# Substitutions in an antibody Fv against an archaeal peptidase domain

The binder covered a surface of strands and loops on an archaeal peptidase S24/S26A/S26B/S26C domain-containing protein. Its heavy chain lay across a patch of aliphatic side chains flanked by lysines, and both chains met a neighboring polar loop. Nothing was measured in an assay: all structures and effects on binding were computed.

Target sequence: MRFFGNSMFPTLKSGKPVKIIPIRHCTYKDVKVGDIVSYWSSGFNRDGKPRFWHKANVVHRIIGKTPTCALIKGDNREYVEKVFYNKINGKILL

Starting design: VH: QVQLQQSGPRLVRPSQTLSLTCAISGDTDPPAIALLSWIRQSPSRGLEWLGRTIYLGVSYNEYAVSVKSRITVNPDTSRNQFTLQLNSVTPEDTALYYCARREIDPDKPSKFYWGQGTLVTVSS VL: QSALTQPASVSGSPGQSITISCTGTSSNIGSNDAVTWYQQHPDKAPKVLLYYVSNRASGVSSRFSGSKSGNTASLTISGLQAEDQADYHCSSYTTSGEWVFGGGTKLTVL

Structure prediction before any mutation:
């Protein structure tokens, strides 16, 4: 798949091919802090943006974890999102 | 209504550690995420973001490059407060220090709160 | 010097619209939409007016609006009022993962 946008700049550049490992039923144990994941955005942290992104698959970095959810942030974005693990559907290989 | 009350010394000697506390009151409807920040203001450098902490069962911190080697921001959830610790201060750290809180919830505009400010002078 | 450039001062008459610019680089304003505008009256803490370029903070009048083009963000105040006389700051998030501020703009209402 190809990554588009600059939300992960400089780590991921727009138009670059990326490898993704699908995660079918993501749980706490399947991911770790520092992983770059693909997830279905629920609009949970709609800071400055319409709810329409909750219908999109987003690629950002896990910066923290609790037993029920990950705290996720784009490397080039200030906003943070609280994401339940069952919304995570892939891990990006660098 | 959330209020931020600052406390700490107003005079610190060079080479010492500046420690400030920001107490949070009125937080009866906790947000999904609270971002807790320290910002300072001086005539020579204007506003400067120093760092922030995000507490979600564990803490995640970000710091400005210019102070990263000297700064710690710590949440203290048992006292509903957070602290700034800035080591090895010089007169260039003289400034008006603010704590700030940003509340993030789904489908709501962010809410922003600021403390009243604490003027800290670093001199002999 | 400040990472973001603002005019040192602007002025306007009651009822007019004025615009304050905030110019950065491709490493901050040009790279993301995390632009915040603040109003600061004398001896008071800053107050967030707009975040993410154009979203008004809770309780902020619709007279305040924001936009961005390329590396420049703009704050527009319509229907200028005496109480709008204050300092105005902008901030942006950088590709290095930190916030930077403009030098501030003093607005005088004549």

Binder residues carry the prefix H: (heavy chain) or L: (light chain), and target residues carry none. Numbering is sequential along each chain. Each variant was compared with the baseline, the best design up to that point.

## H:Ile102 and L:Arg93

The first variant had isoleucine in place of H:Arg102, which formed a salt bridge with Glu78, and arginine in place of L:Tyr93, which hydrogen-bonded to Lys73 and lay against Asn76, Arg77 and Glu78. After these substitutions, the binder was predicted to hold the target more loosely than the baseline did.

L:Arg93 paired with Glu78, H:Ile102 made no stable contact, and the binder shifted, costing H:Arg52 its hydrogen bond to the Glu78 backbone. Relocating the positive charge apparently could not replace the original arrangement.

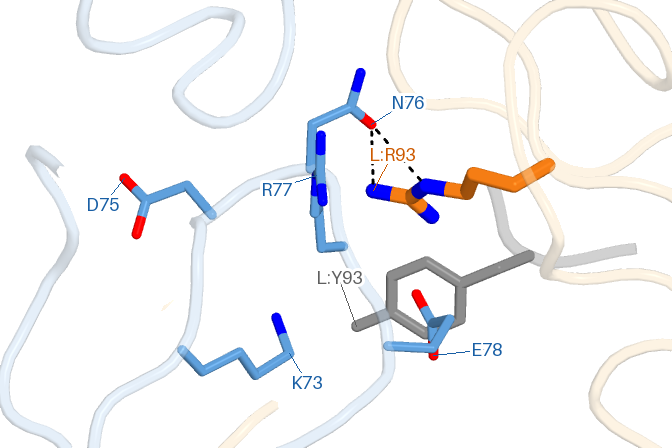
Arginine (orange) in place of L:Tyr93 (gray), with target residues Lys73, Asn76, Arg77 and Glu78 (blue). Here and below, any dashes link polar atoms that lie close in one sampled model; the text counts only contacts that most of the models share.

## H:Phe33 and L:His93

Phenylalanine in place of H:Ile33, which touched Val80, Glu81 and Lys82, was paired with histidine in place of L:Tyr93, the partner of Lys73. This variant's predicted affinity sank far below the baseline.

No reliable binding orientation emerged. Phenylalanine may have been too bulky, or histidine too short to reach Lys73.

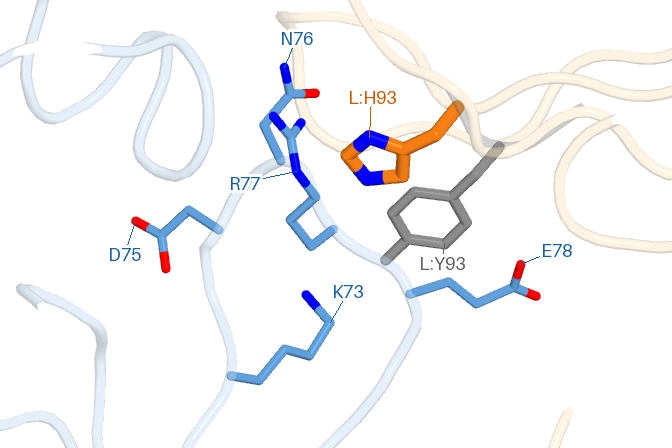
Histidine in place of L:Tyr93, near Lys73, Asn76 and Glu78.

## L:Lys51 and L:Lys52

Lysines stood in place of L:Tyr51, which had no stable contact, and L:Tyr52, which lay against Asp47, Glu78 and Tyr79 and hydrogen-bonded to the latter two. In the prediction, the pair left complex formation essentially unaffected and was not kept.

Neither lysine engaged the target, and H:Arg52 lost its salt bridge to Glu78. The contacts did not explain why these losses cost so little.

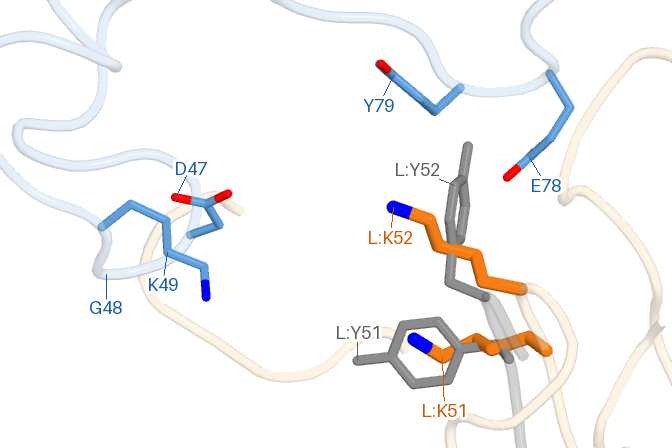
Lysines in place of L:Tyr51 and L:Tyr52, with Asp47, Glu78 and Tyr79.

## H:Glu54 and H:His56

Glutamate went in place of H:Ile54, which rested on Leu71 and Val80, and histidine in place of H:Leu56, which met Thr66, Leu71 and Lys82. With these substitutions, the modelled association seemed to deteriorate sharply.

The binder could not be placed with confidence. Burying a charge against aliphatic side chains was a plausible cause, although histidine may have contributed.

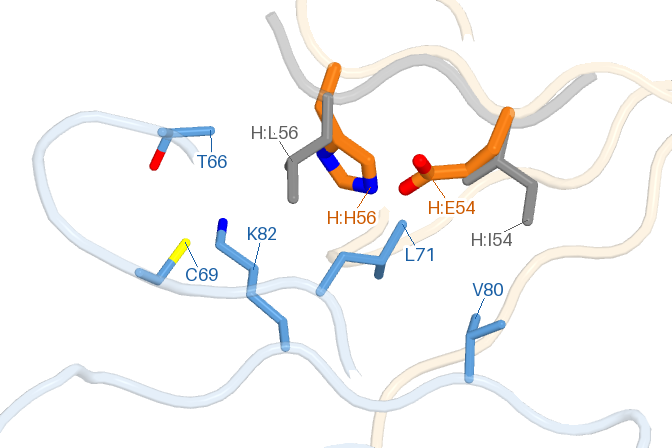
Glutamate in place of H:Ile54 and histidine in place of H:Leu56, overlaid on the baseline pose near Leu71, Val80 and Lys82.

## L:Glu31 and L:Thr52

This variant had glutamate in place of L:Ser31, whose backbone hydrogen-bonded to Asn6 and Asn76, and threonine in place of L:Tyr52, which contacted Asp47, Glu78 and Tyr79. With both introduced, the computed affinity held steady, and the baseline stood.

L:Glu31 hydrogen-bonded to Asn6 and, through its backbone, to Arg77, while L:Thr52 only grazed Glu78. H:Ile33 gained Leu71, and H:Arg52 again lost its salt bridge. The ring of L:Tyr52 appeared dispensable.

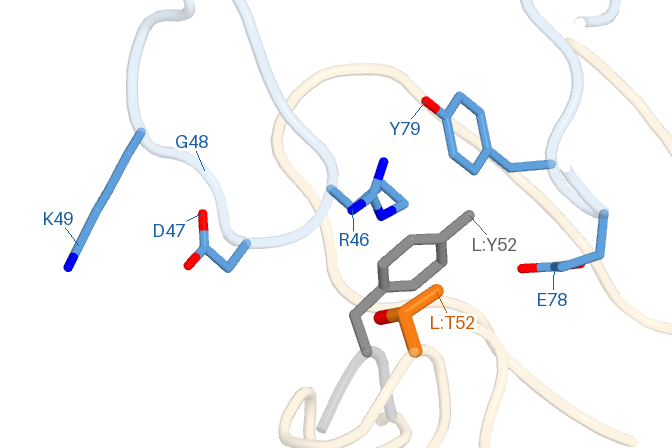
Threonine in place of L:Tyr52, with Asp47, Glu78 and Tyr79.

## H:His52 and L:Asp93

Histidine in place of H:Arg52, which bound both the carboxylate and backbone of Glu78, accompanied aspartate in place of L:Tyr93, which lay along the same loop. With this pair, predicted binding weakened greatly.

No dependable pose was found. Removing a positive charge and adding a negative one probably made the site inhospitable to Glu78.

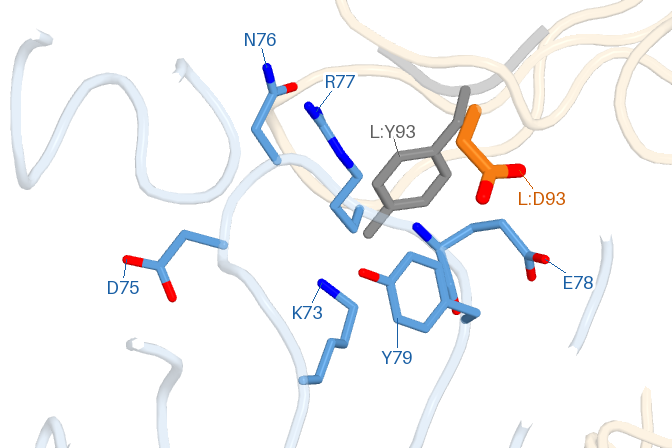
Aspartate in place of L:Tyr93, overlaid on the baseline pose near Lys73 and Glu78.

## H:Lys102 and L:Pro93

Lysine in place of H:Arg102 and proline in place of L:Tyr93 altered a salt bridge to Glu78 and a ring beside it. After these substitutions, the binder was expected to hold the target far more loosely than the baseline did.

Its orientation was uncertain. Lysine preserved the charge, so the likelier cause was proline, which removes the aromatic surface and constrains the backbone, but neither was tested alone.

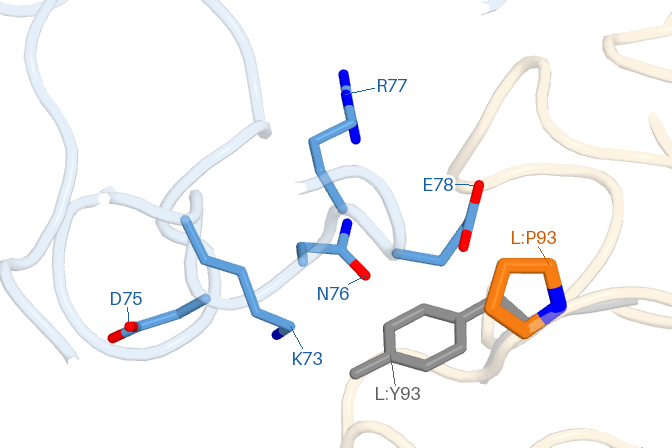
Proline in place of L:Tyr93, overlaid on the baseline pose near Lys73, Arg77 and Glu78.

## H:Tyr52 and L:His51

Tyrosine in place of H:Arg52, a partner of Glu78, came with histidine in place of L:Tyr51, which lacked a stable contact. The variant's computed affinity dropped far below the baseline.

No convincing complex formed. Since L:Tyr51 had already tolerated lysine, loss of the arginine was the more probable cause.

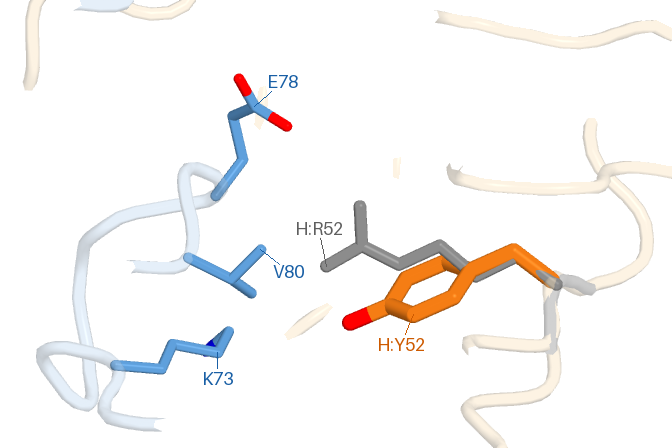
Tyrosine in place of H:Arg52, overlaid on the baseline pose near Lys73, Glu78 and Val80.

## H:Phe60 and H:Leu104

Phenylalanine stood in place of H:Tyr60, which leaned on Ile63, and leucine in place of H:Ile104, which had no consistent partner. These substitutions were predicted to leave complex formation about the same and were not retained.

H:Phe60 still met Ile63, suggesting that this nonpolar contact did not need the hydroxyl. H:Leu104 reached Tyr79 without evident benefit.

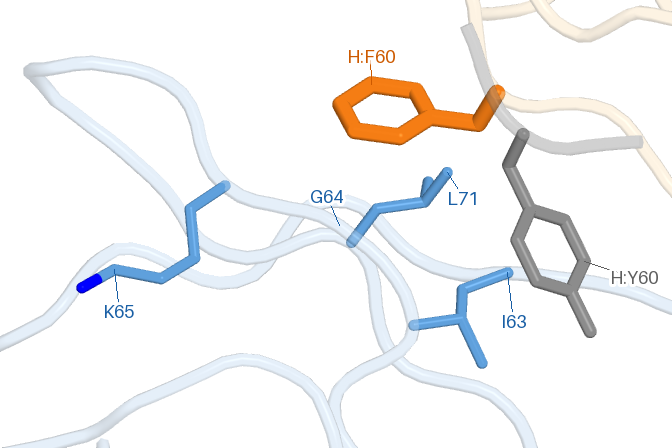
Phenylalanine in place of H:Tyr60, with Ile63, Gly64 and Lys65.

## H:Ile56 and L:Thr51

Isoleucine in place of H:Leu56, which touched Thr66, Leu71 and Lys82, was combined with threonine in place of the unengaged L:Tyr51. With these substitutions, the modelled association seemed to improve, and both entered the baseline.

H:Ile56 kept the same partners, while L:Thr51 touched and hydrogen-bonded to Asp47. H:Ser110 also reached Asp47 and L:Tyr52 reached Arg46, although H:Ile33 lost Glu81 and L:Ala34 lost Glu78. A small hydroxyl side chain may have let the Asp47 loop sit closer, but a better fit of isoleucine could not be excluded.

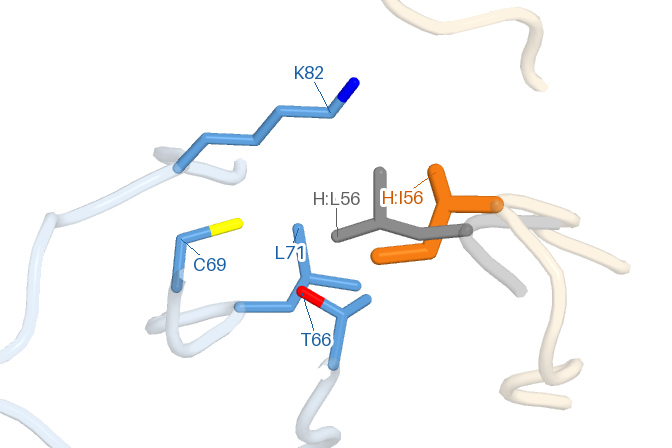
Isoleucine in place of H:Leu56, with Thr66, Cys69, Leu71 and Lys82.

## H:Lys35 and L:His99

Lysine went in place of H:Leu35, which brushed Glu78, and histidine in place of L:Trp99, which pressed against it. With both introduced, the predicted affinity fell steeply.

The complex had no well-defined geometry. Lysine might have complemented Glu78, but a partly buried charge and a smaller ring may instead have disrupted the pocket around it.

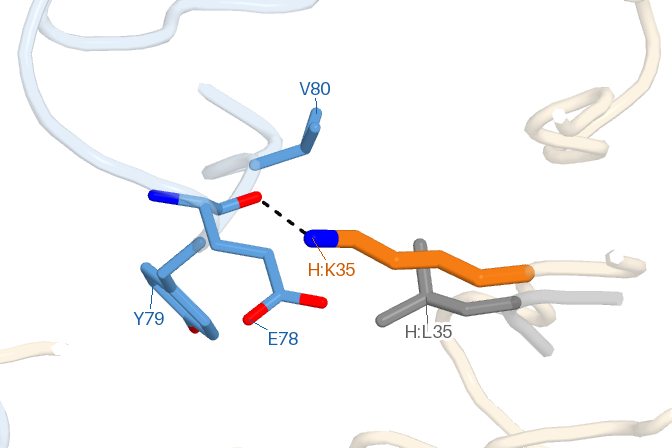
Lysine in place of H:Leu35, with Glu78, Tyr79 and Val80.

## H:Leu32 and L:Glu26

This variant carried leucine in place of H:Ala32, whose backbone hydrogen-bonded to Lys82, and glutamate in place of L:Ser26, which had no lasting contact. With this pair, computed binding improved, and both were carried forward.

H:Leu32 made no stable contact, and L:Glu26 only skimmed Phe9. H:Ile104 gained Val80, but H:Ile33 lost Val80 and Lys82, and H:Arg102 lost a salt bridge to Asp47. These contacts did not account for the gain.

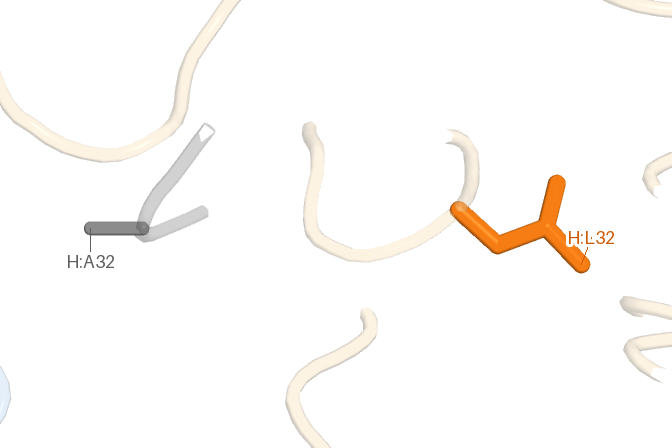
Leucine in place of H:Ala32, with the earlier binder overlaid on the new pose and no target residue close enough to draw.

## H:Lys52 and H:Tyr102

Lysine in place of H:Arg52 and tyrosine in place of H:Arg102 changed both salt-bridge partners of Glu78. Afterward, the binder was predicted to hold the target much more loosely than the baseline did.

No trustworthy pose remained. A lysine amine probably could not reproduce the charge and hydrogen bonding of the paired guanidinium groups.

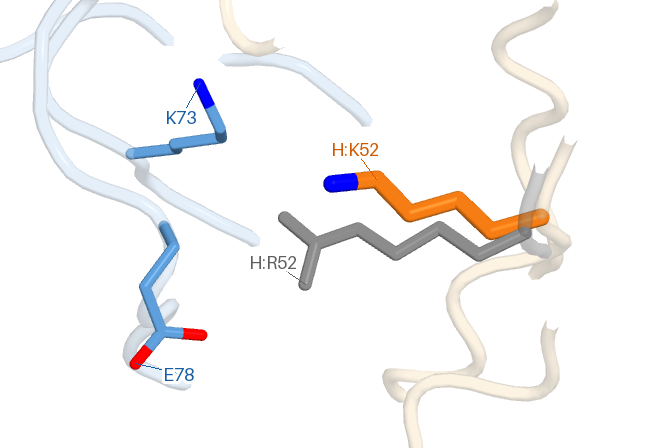
Lysine in place of H:Arg52, overlaid on the baseline pose near Lys73 and Glu78.

## H:Ala52 and H:Met56

Alanine in place of H:Arg52, which gripped Glu78, accompanied methionine in place of H:Ile56, which then rested on Leu71 and Lys82. The variant's expected affinity sank well below the baseline, a large loss.

The binder's placement was unresolved. Methionine preserved nonpolar character, so the missing arginine was again the likelier cause.

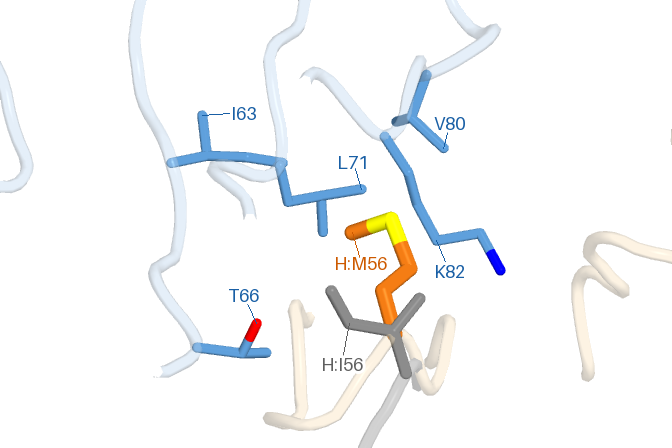
Methionine in place of H:Ile56, overlaid on the baseline pose near Thr66, Leu71 and Lys82.

## H:Lys106 and L:Trp95

Lysine stood in place of H:Pro106, which touched Phe44, and tryptophan in place of L:Thr95, which touched Phe9 and Pro10. As modelled, the pair left complex formation largely unaffected and was not adopted.

L:Trp95 kept those partners and added packing and a backbone hydrogen bond with Asn76, whereas H:Lys106 only grazed Ser42 and Asn45. Gains and losses may have cancelled, or neither position mattered much.

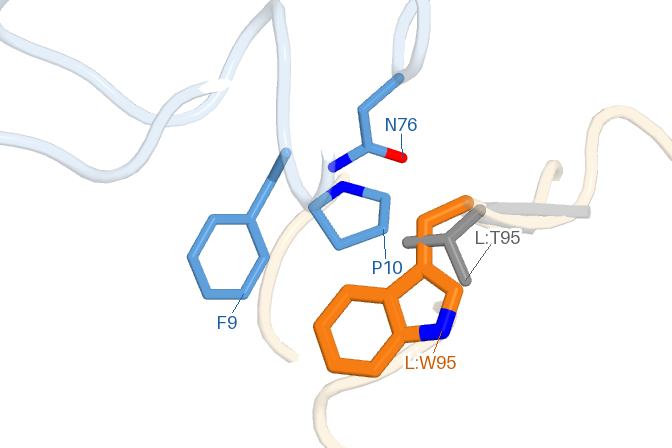
Tryptophan in place of L:Thr95, with Phe9, Pro10 and Asn76.

## H:Asp31 and H:Tyr56

Aspartate in place of H:Pro31, which had no stable contact, came with tyrosine in place of H:Ile56, which lay on Leu71 and Lys82. With these substitutions, the predicted association seemed to improve, and the variant became the baseline.

H:Tyr56 spanned Thr66, Cys69, Leu71 and Lys82. The backbone of H:Asp31 hydrogen-bonded to Lys82, and H:Ile33 settled against Leu71, Val80 and Lys82. Broader coverage by the ring and a loop freed from proline could each have helped.

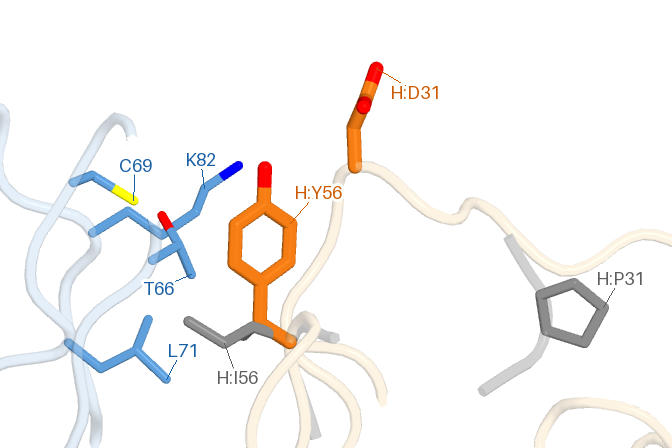
Tyrosine in place of H:Ile56 and aspartate in place of H:Pro31, with Thr66, Cys69, Leu71 and Lys82.

## H:Trp56 and L:Leu95

Tryptophan went in place of H:Tyr56, which covered Thr66, Cys69, Leu71 and Lys82, and leucine in place of L:Thr95, which met Phe9 and Pro10. With both introduced, the computed affinity fell.

H:Trp56 reached no additional residue, and L:Leu95 left Phe9 and Pro10 for Asn76. H:Ile54 and H:Val58 gained contacts, while H:Ile33, H:Pro106 and L:Ser31 lost some. The larger ring may have disturbed nearby packing, or the departure from Phe9 and Pro10 may have been costly.

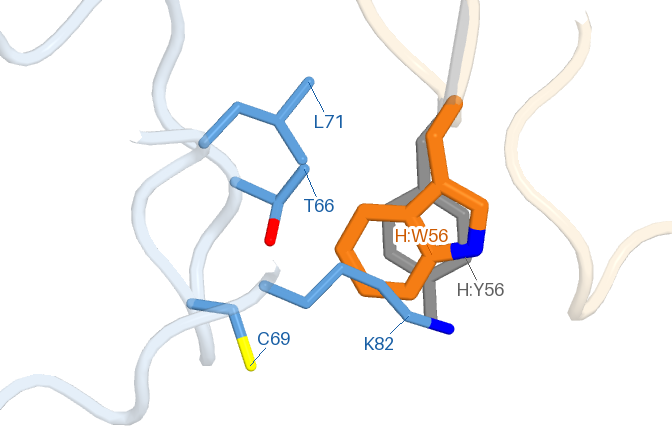
Tryptophan in place of H:Tyr56, with Thr66, Cys69, Leu71 and Lys82.

## The resulting design and the target's preferences

The best design carried H:Asp31, H:Leu32, H:Tyr56, L:Glu26 and L:Thr51. It was predicted to bind far better than the starting design, with a confidently modelled interface.

Final sequence: VH: QVQLQQSGPRLVRPSQTLSLTCAISGDTDPDLIALLSWIRQSPSRGLEWLGRTIYYGVSYNEYAVSVKSRITVNPDTSRNQFTLQLNSVTPEDTALYYCARREIDPDKPSKFYWGQGTLVTVSS VL: QSALTQPASVSGSPGQSITISCTGTESNIGSNDAVTWYQQHPDKAPKVLLTYVSNRASGVSSRFSGSKSGNTASLTISGLQAEDQADYHCSSYTTSGEWVFGGGTKLTVL

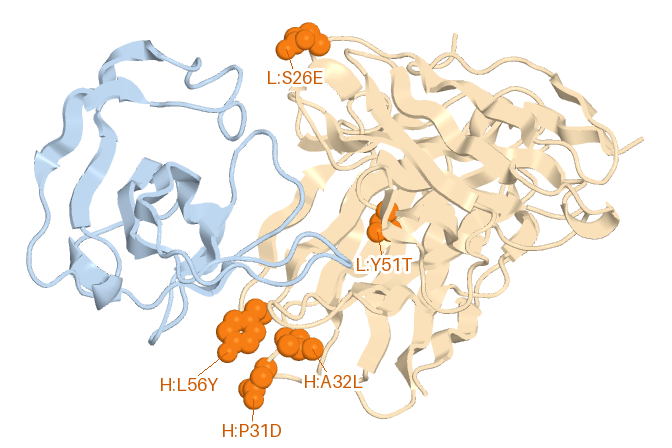
The final complex, with the target pale blue, the binder pale orange and side chains that differ from the start as orange spheres.

The predictions favored a basic and aromatic pocket around Glu78, with H:Arg52 and H:Arg102 supplying charge and L:Tyr93 and L:Trp99 supplying the walls. Every variant that replaced one of these fared worse, although each carried a second substitution. H:Arg52 seemed to offer more than its salt bridge, which could lapse without penalty.

On the patch formed by Ile63, Leu71 and Val80, the favored design kept aliphatic side chains at H:33 and H:54 and a ring at H:60. Tyrosine at H:56 extended the coverage to Thr66 and Cys69. Around the edge, H:Glu62 paired with Lys73, H:Asp107 with Arg51 and L:Asp33 with Arg46, though these positions were never varied. Threonine at L:51 accompanied a predicted gain, but its contact with Asp47 did not persist in the final complex. L:Ser31, L:Tyr52, H:Ile104 and H:Pro106 tolerated the substitutions tried.

The predictions argued against removing either arginine, replacing the pocket's aromatic walls, or putting charge at the nonpolar positions H:35 and H:54. They also gave no support to extra bulk, whether phenylalanine at H:33 or tryptophan at H:56.